A nanobody against the Clp protease adapter ClpS

A helical glutamate, surrounded by framework side chains of the starting nanobody, marks the site on the target, the ATP-dependent Clp protease adapter protein ClpS from Actinomycetes. All structures and outcomes here are computed predictions, not measurements.

Target sequence: MTAESAPGTRSQAQVLERPQTTRRWCTVVHDDPVNTMSYVTWVFRSYFGFSKAVARARMLEVHTRGRAVVSRGARERMEVDVAAMHSYGLRATLEPLGADGEPGSDPAGAGA

Starting nanobody: EVQLVESGGGVVQPGGSLRLSCAASGFTIGRYFMYWYRQAAGIERELIASINTEGITNYVDSVKGRFTISRDNSENTMYLQMNSLRAEDTGLYYCAAIDHSASPRDRVLYWGQGTLVTVSS

Predicted structure:
Amino acid sequence: MTAESAPGTRSQAQVLERPQTTRRWCTVVHDDPVNTMSYVTWVFRSYFGFSKAVARARMLEVHTRGRAVVSRGARERMEVDVAAMHSYGLRATLEPLGADGEPGSDPAGAGA
Amino acid sequence: EVQLVESGGGVVQPGGSLRLSCAASGFTIGRYFMYWYRQAAGIERELIASINTEGITNYVDSVKGRFTISRDNSENTMYLQMNSLRAEDTGLYYCAAIDHSASPRDRVLYWGQGTLVTVSS
């Protein structure tokens, strides 16, 4: 006798309520002339919980390429992340993700 | 248990004002980043205003200068003062909160149920 009834009852009421907007989004931090590399690295570690290596890599991407993706997910959560970056004094934008999971690529869910 | 309950929505004419309230229970709002979102019919919810634990506020351009987010820690309540209301401000308004002091992996975005604002002549 397999016991399977209990594991499936935990959150069934919420799983089926799917809005039509499952589009993925991202938070993009842009280079700016004011904030130091060490400050940006500290923000990435403190807010996103990145390791030293990951935080430095994202900061270097901002510095050398002008921008870096720092988080991906649902629109509402990315709006929170963008607002947090603004409260730290960083330049940040909310951008939709393309089919490859990157901003500015071919749209998978264009039409917003 | 964390709960957010919005109130203060209603019907108002263009140019009018409303003040929305977001009463919090189960946590102290001073430790949380707090947000107002708006959802018009047929559109995804959008963030319109935020206030962090330091009191720093941010607004989207469409509401800047007309809406003011604030909080009253003694009432454990956040507010959105909406002035110079326009028809495009019609929608369901949600408050939301996240515990910034929690570790990044444990942060949960909590939502209220929404309060309806209708701006019509």

Numbering is sequential along each chain. The glutamate, target E76, meets binder Y37, R45 and W111. CDR3 reaches target Y47 and V80, and CDR2 lies against target S87. All mutations are in the binder.

Round 1. If S50T, N58R and L109I are introduced, the predicted verdict for binding is impairment. Beforehand, S50 grazes target A83, N58 grazes target A83, H86 and S87, and L109 rests on target V80. The variant cannot be placed reliably, and no single mutation can be blamed.

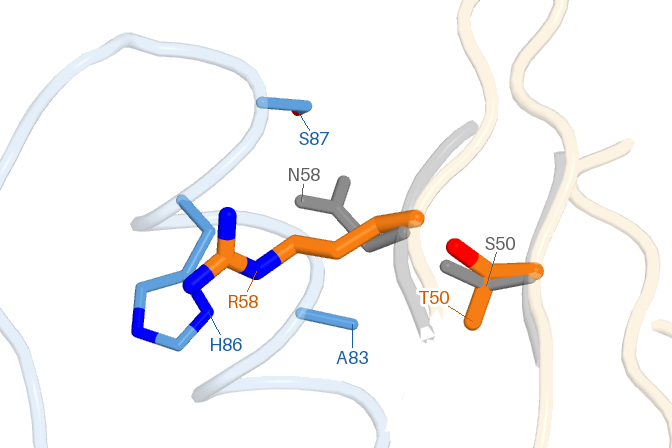
N58R and S50T on the earlier pose near target A83, H86 and S87, with old side chains gray, new ones orange and target residues blue. Only one of the repeated predictions is pictured each time, with dashes for its possible hydrogen bonds; the text goes by what most predictions agree on, which may be fewer bonds.

Round 2. Scoring P104L suggests poorer binding to the target. The CDR3 proline lies against target F48 and G49, whereas the leucine variant has no dependable pose. Proline restricts its backbone and may help shape this loop.

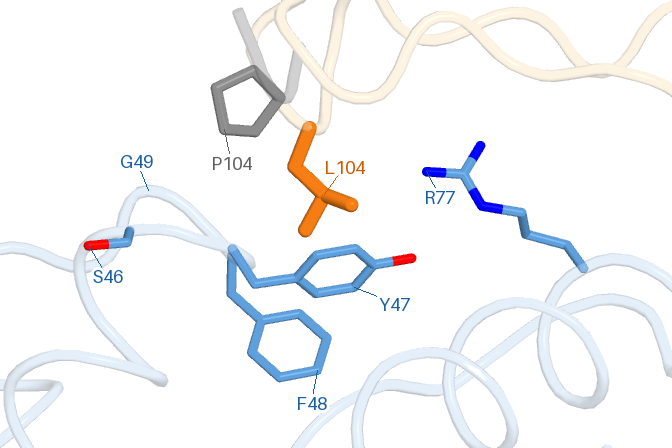
P104L on the earlier pose, with target S46, Y47, F48, G49 and R77.

Round 3. The modelled interaction made by the F33W variant gains considerable strength over the running best. In CDR1, phenylalanine only brushes target A84 and S87, while tryptophan presses against A84, its larger ring probably spanning a gap. Binder N58 gains a hydrogen bond to target S87 and binder E44 packs against target R75, although binder H100 loses its hydrogen bond to target Y88. F33W is carried forward.

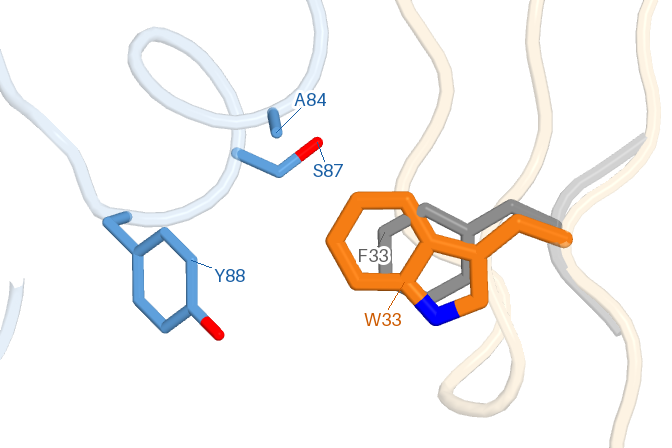
F33W with target A84, S87 and Y88.

Round 4. When L109I is introduced, the predicted complex is weaker. Leucine in CDR3 touches target R77 and V80, but isoleucine keeps only R77. Binder I98 picks up V80, and binder E44 stops packing against target R75. Branching nearer the backbone seems to fit less well.

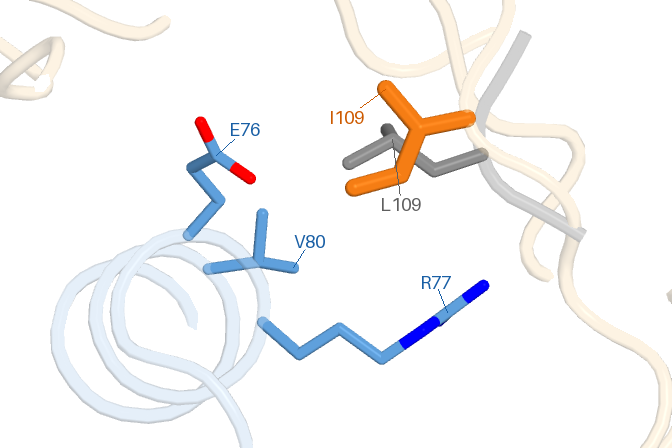
L109I with target E76, R77 and V80.

Round 5. With N52H, the computed verdict is impairment. Histidine in CDR2 sits more firmly against target S87 than asparagine does, but the nanobody moves. Binder W33 gains target S87 and Y88, and binder Y35 trades packing on target V80 for a hydrogen bond to the A83 backbone. Binder Y37 loses its hold on target E76, and the losses apparently outweigh the gains.

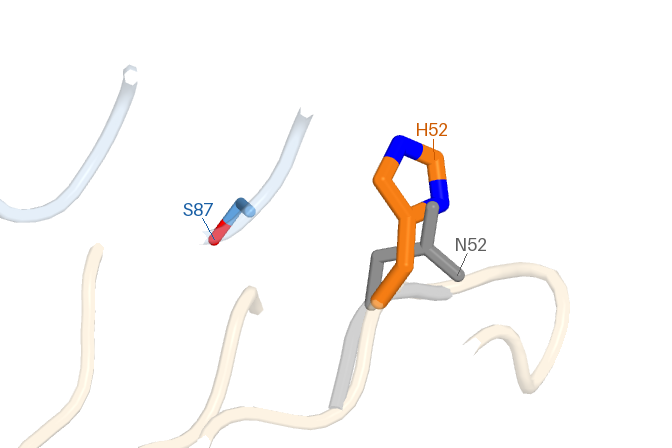
N52H beside target S87, with the old binder laid onto the new pose.

Round 6. Scoring W33Q, S50M and N58I suggests much poorer binding. No reliable pose emerges. The set removes the ring on target A84, adds bulk beside target A83, and replaces the amide that hydrogen-bonds to target S87 and the A83 backbone. Any of these could contribute.

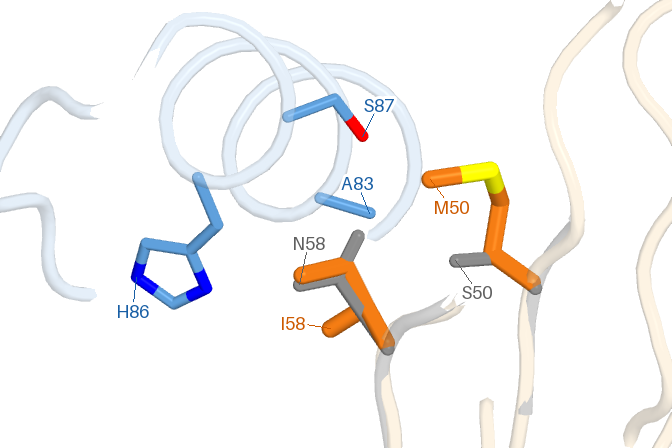
N58I and S50M on the earlier pose, with target A83, H86 and S87.

Round 7. The variant with W33N, H100M and R107Y loses much predicted strength against the running best. Before mutation, W33 covers target A84, H100 leans on target Y47, and R107 hydrogen-bonds to the Y47 backbone and, through its own backbone, to target R77. The variant's placement is uncertain, perhaps because CDR1 and CDR3 are disturbed together.

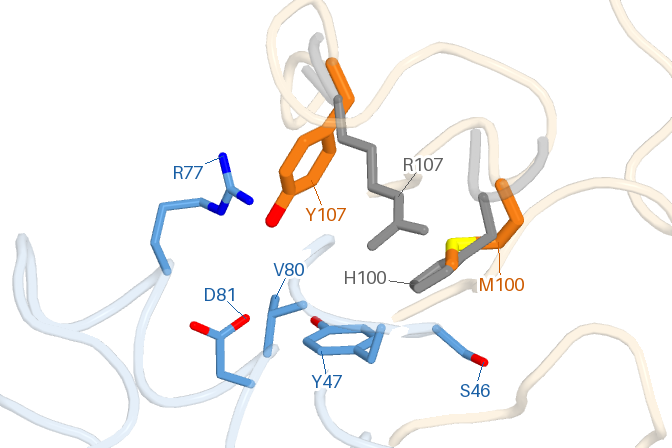
R107Y and H100M on the earlier pose, with target S46, Y47, R77, V80 and D81.

Round 8. When R107I is introduced, the modelled complex is far weaker. Isoleucine has no side-chain donor to replace arginine's hydrogen bond to the target Y47 backbone, and no convincing pose remains. That bond plausibly anchors CDR3.

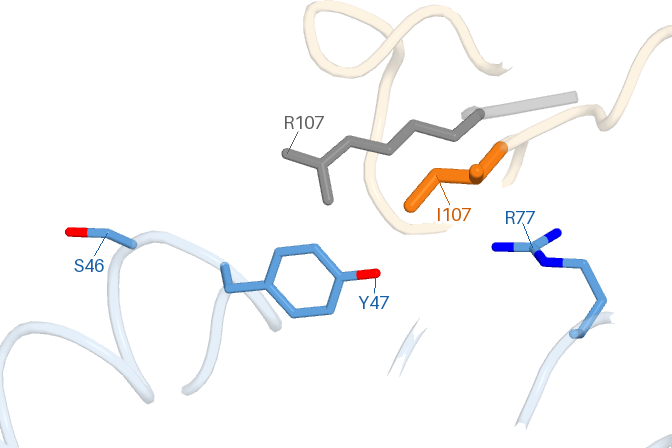
R107I on the earlier pose, with target S46, Y47 and R77.

Round 9. If I29F, T53D and V108R are introduced, the predicted verdict is improvement. None of these positions touches the target steadily before or after, and binder E44 loses its packing against target R75, so their contacts do not explain the gain. An effect on loop shape is possible. All three join F33W in the running best.

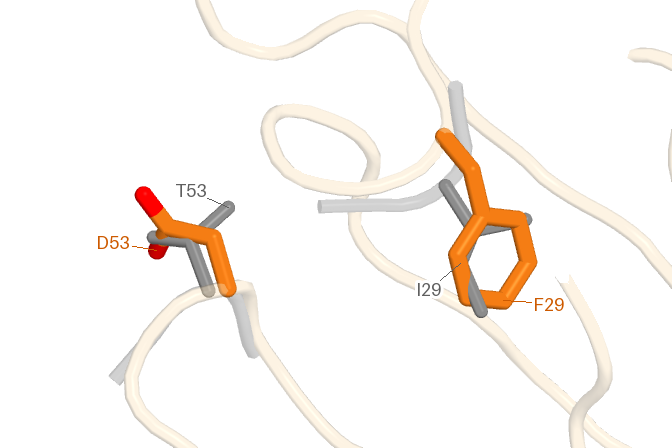
I29F and T53D, with the old binder laid onto the new pose and no target residue close enough to draw.

Round 10. Scoring N58H, I98V and R107K suggests much poorer binding. In a shifted pose, H58 lies against target H86 and S87 without asparagine's hydrogen bonds. K107 keeps the backbone link to target R77 but merely packs against target Y47, while position 98 stays marginal. Binder P104 gains target G49. Exchanging hydrogen bonds for packing is a likely cost, though the mutations are not tested separately.

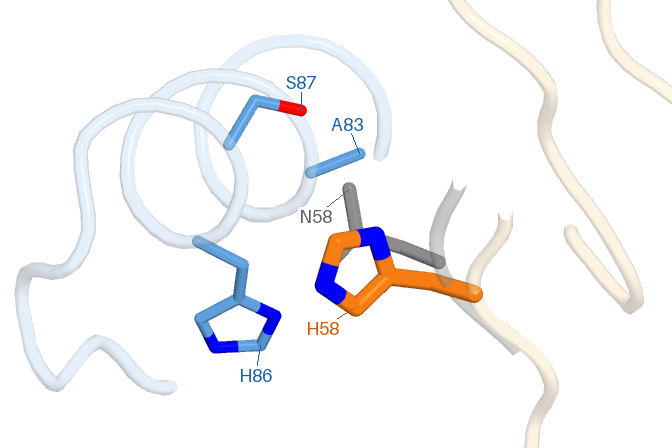
N58H with target A83, H86 and S87.

Round 11. The computed interaction of the W33F, I98V and L109D variant loses considerable strength. In the running best, W33 nestles among target Y47, A84 and Y88, I98 skims target R77, and L109 covers target V80. The variant has no trustworthy pose. A smaller ring and a charge beside nonpolar V80 are both plausible causes.

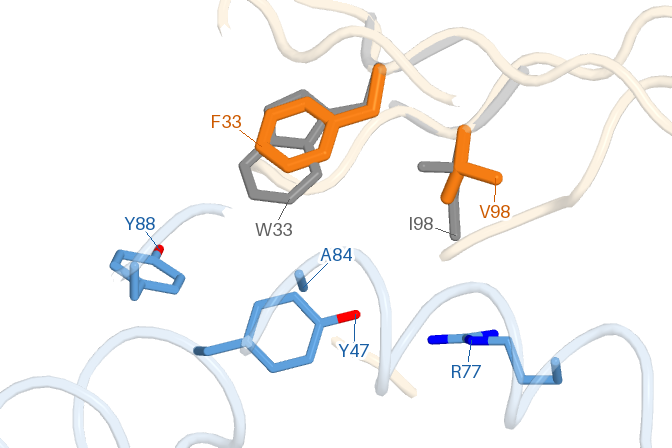
W33F and I98V on the earlier pose, with target Y47, R77, A84 and Y88.

Round 12. When R31D is introduced, the predicted complex is about as tight as before. Neither residue makes lasting contact with the target, which may be why the charge reversal is tolerated. Binder P104 gains target Y47 and G49 without evident benefit, and the running best stands.

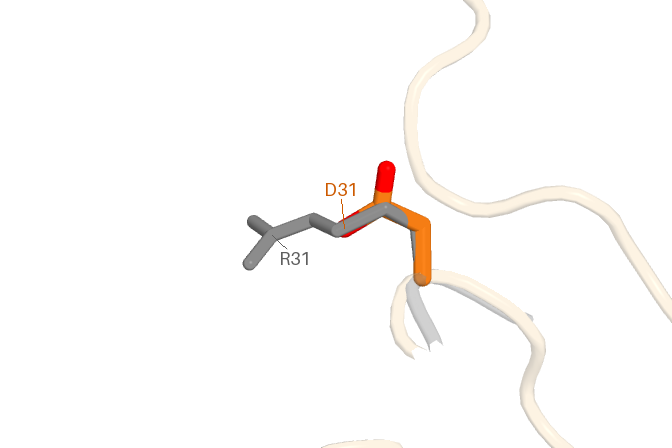
R31D, with the old binder laid onto the new pose and no target residue within drawing range.

Round 13. With G30R, the expected verdict for binding is essentially no change. The pose moves, but neither glycine nor arginine at this CDR1 position engages the target steadily. The mutation is not kept.

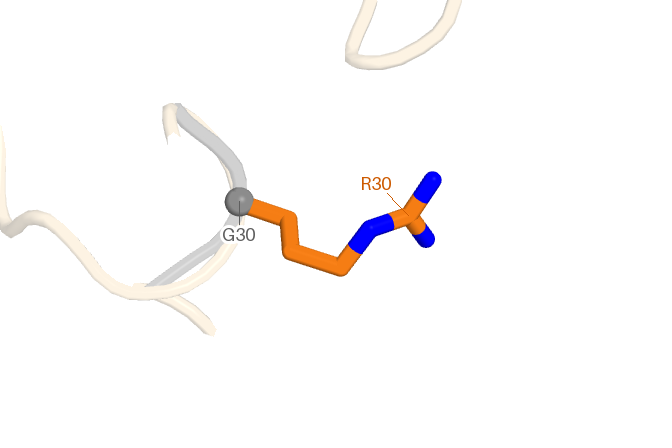
G30R, with the old binder laid onto the new pose and no target residue near enough to show.

Round 14. Scoring H100I suggests roughly unchanged binding. Isoleucine rests on target Y47 as histidine does, so this contact seems not to need a ring. Binder P104 gains target G49, while binder N58 loses its bond to the target A83 backbone. H100 stays.

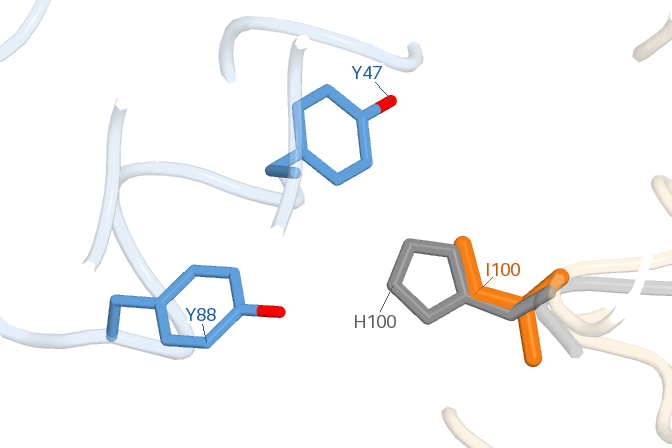
H100I with target Y47 and Y88.

Round 15. The modelled interaction made by the W33F variant loses much strength against the running best. Tryptophan's packing against target Y47, A84 and Y88 disappears, and phenylalanine finds no steady partner. The pose shifts, and binder N58 loses its hydrogen bonds to target A83 and S87. This mirrors round 3 and suggests that the larger ring also holds CDR2 in position.

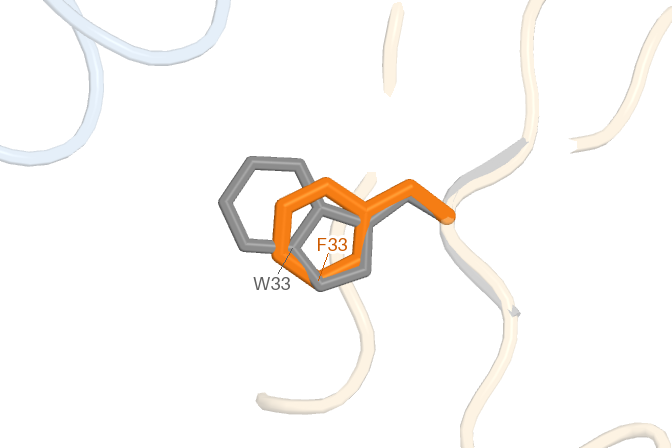
W33F, with the old binder laid onto the new pose and no target residue close enough to draw.

Round 16. When I56Q is introduced, the predicted complex is weaker. Isoleucine in CDR2 lies against target S87, whereas glutamine hydrogen-bonds to that residue's backbone in an altered pose. The new bond may not repay the lost packing and the cost of removing water from an amide.

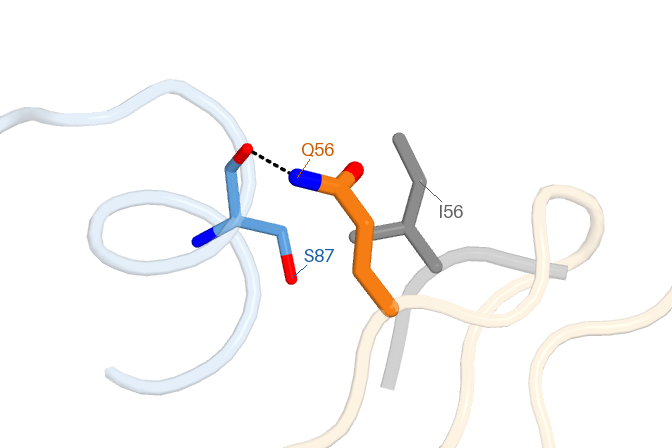
I56Q with target S87.

Round 17. If H100R, S101G and R107Y are introduced, the computed verdict is severe impairment. Y107 keeps the backbone link to target R77 and packs against it, but loses the bond to the target Y47 backbone. R100 now bonds to that backbone while resting on Y47, position 101 remains out of contact, and the pose shifts. An arginine at 100 apparently cannot stand in for R107 in this combination.

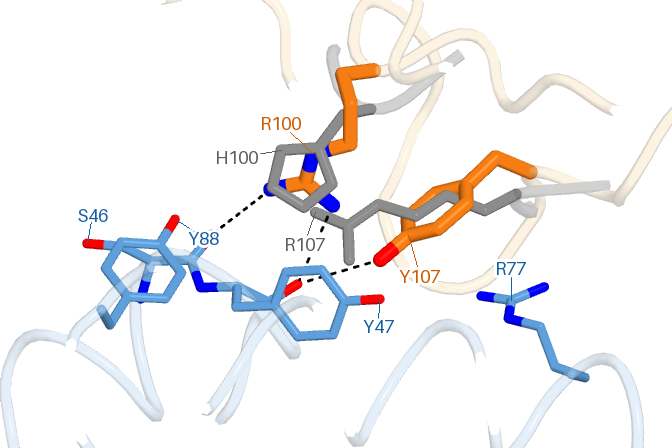
R107Y and H100R with target S46, Y47, R77 and Y88, the old binder laid onto the new pose.

Round 18. Scoring S50R, I56T and L109Y suggests much poorer binding. The set puts a long, charged side chain beside target A83, shortens the one on target S87 and enlarges the one on target V80. Crowding and lost packing are both possible, but without a reliable pose the cause remains open.

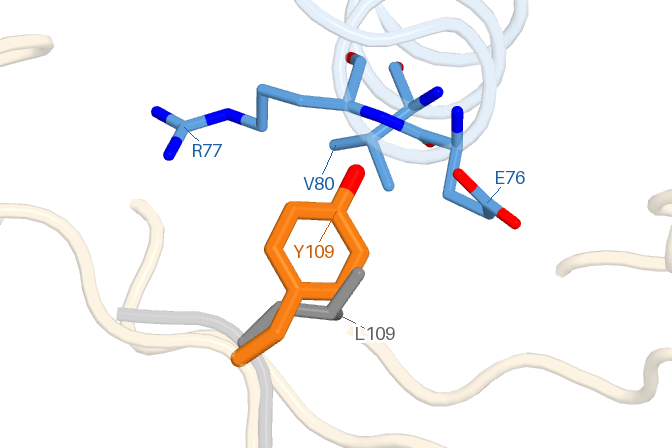
L109Y on the earlier pose, with target E76, R77 and V80.

The best design overall comes from round 9. It carries I29F, F33W, T53D and V108R, has a confidently modelled interface, and is predicted to bind far better than the start.

Final sequence: EVQLVESGGGVVQPGGSLRLSCAASGFTFGRYWMYWYRQAAGIERELIASINDEGITNYVDSVKGRFTISRDNSENTMYLQMNSLRAEDTGLYYCAAIDHSASPRDRRLYWGQGTLVTVSS

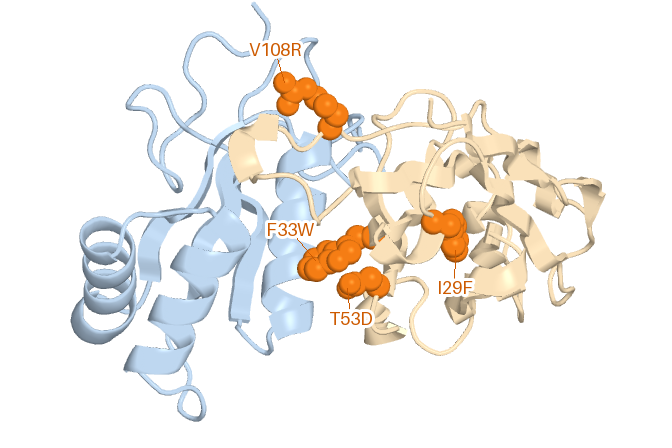
The final complex, with the target pale blue, the binder pale orange and side chains that differ from the start as orange spheres.

Against ClpS, the predictions favor tryptophan at binder position 33, reaching target Y47, A84 and Y88, and arginine at 107, bonded to the target Y47 backbone. They also favor leucine at 109 on target V80, isoleucine at 56 on target S87 and proline at 104 on target F48. Asparagine at 58 appears suited to hydrogen bonding with target A83 and S87, although it is never mutated alone. Binder Y35, Y37, E44, L47 and W111, none of them varied, hold the target helix from R75 to V80.

Binder positions 30 and 31 tolerate the charged residues tried, and position 100 accepts isoleucine. The predictions disfavor a smaller side chain at 33, replacement of R107, isoleucine at 109, and mutations such as N52H and I56Q that gain a local contact while displacing the nanobody.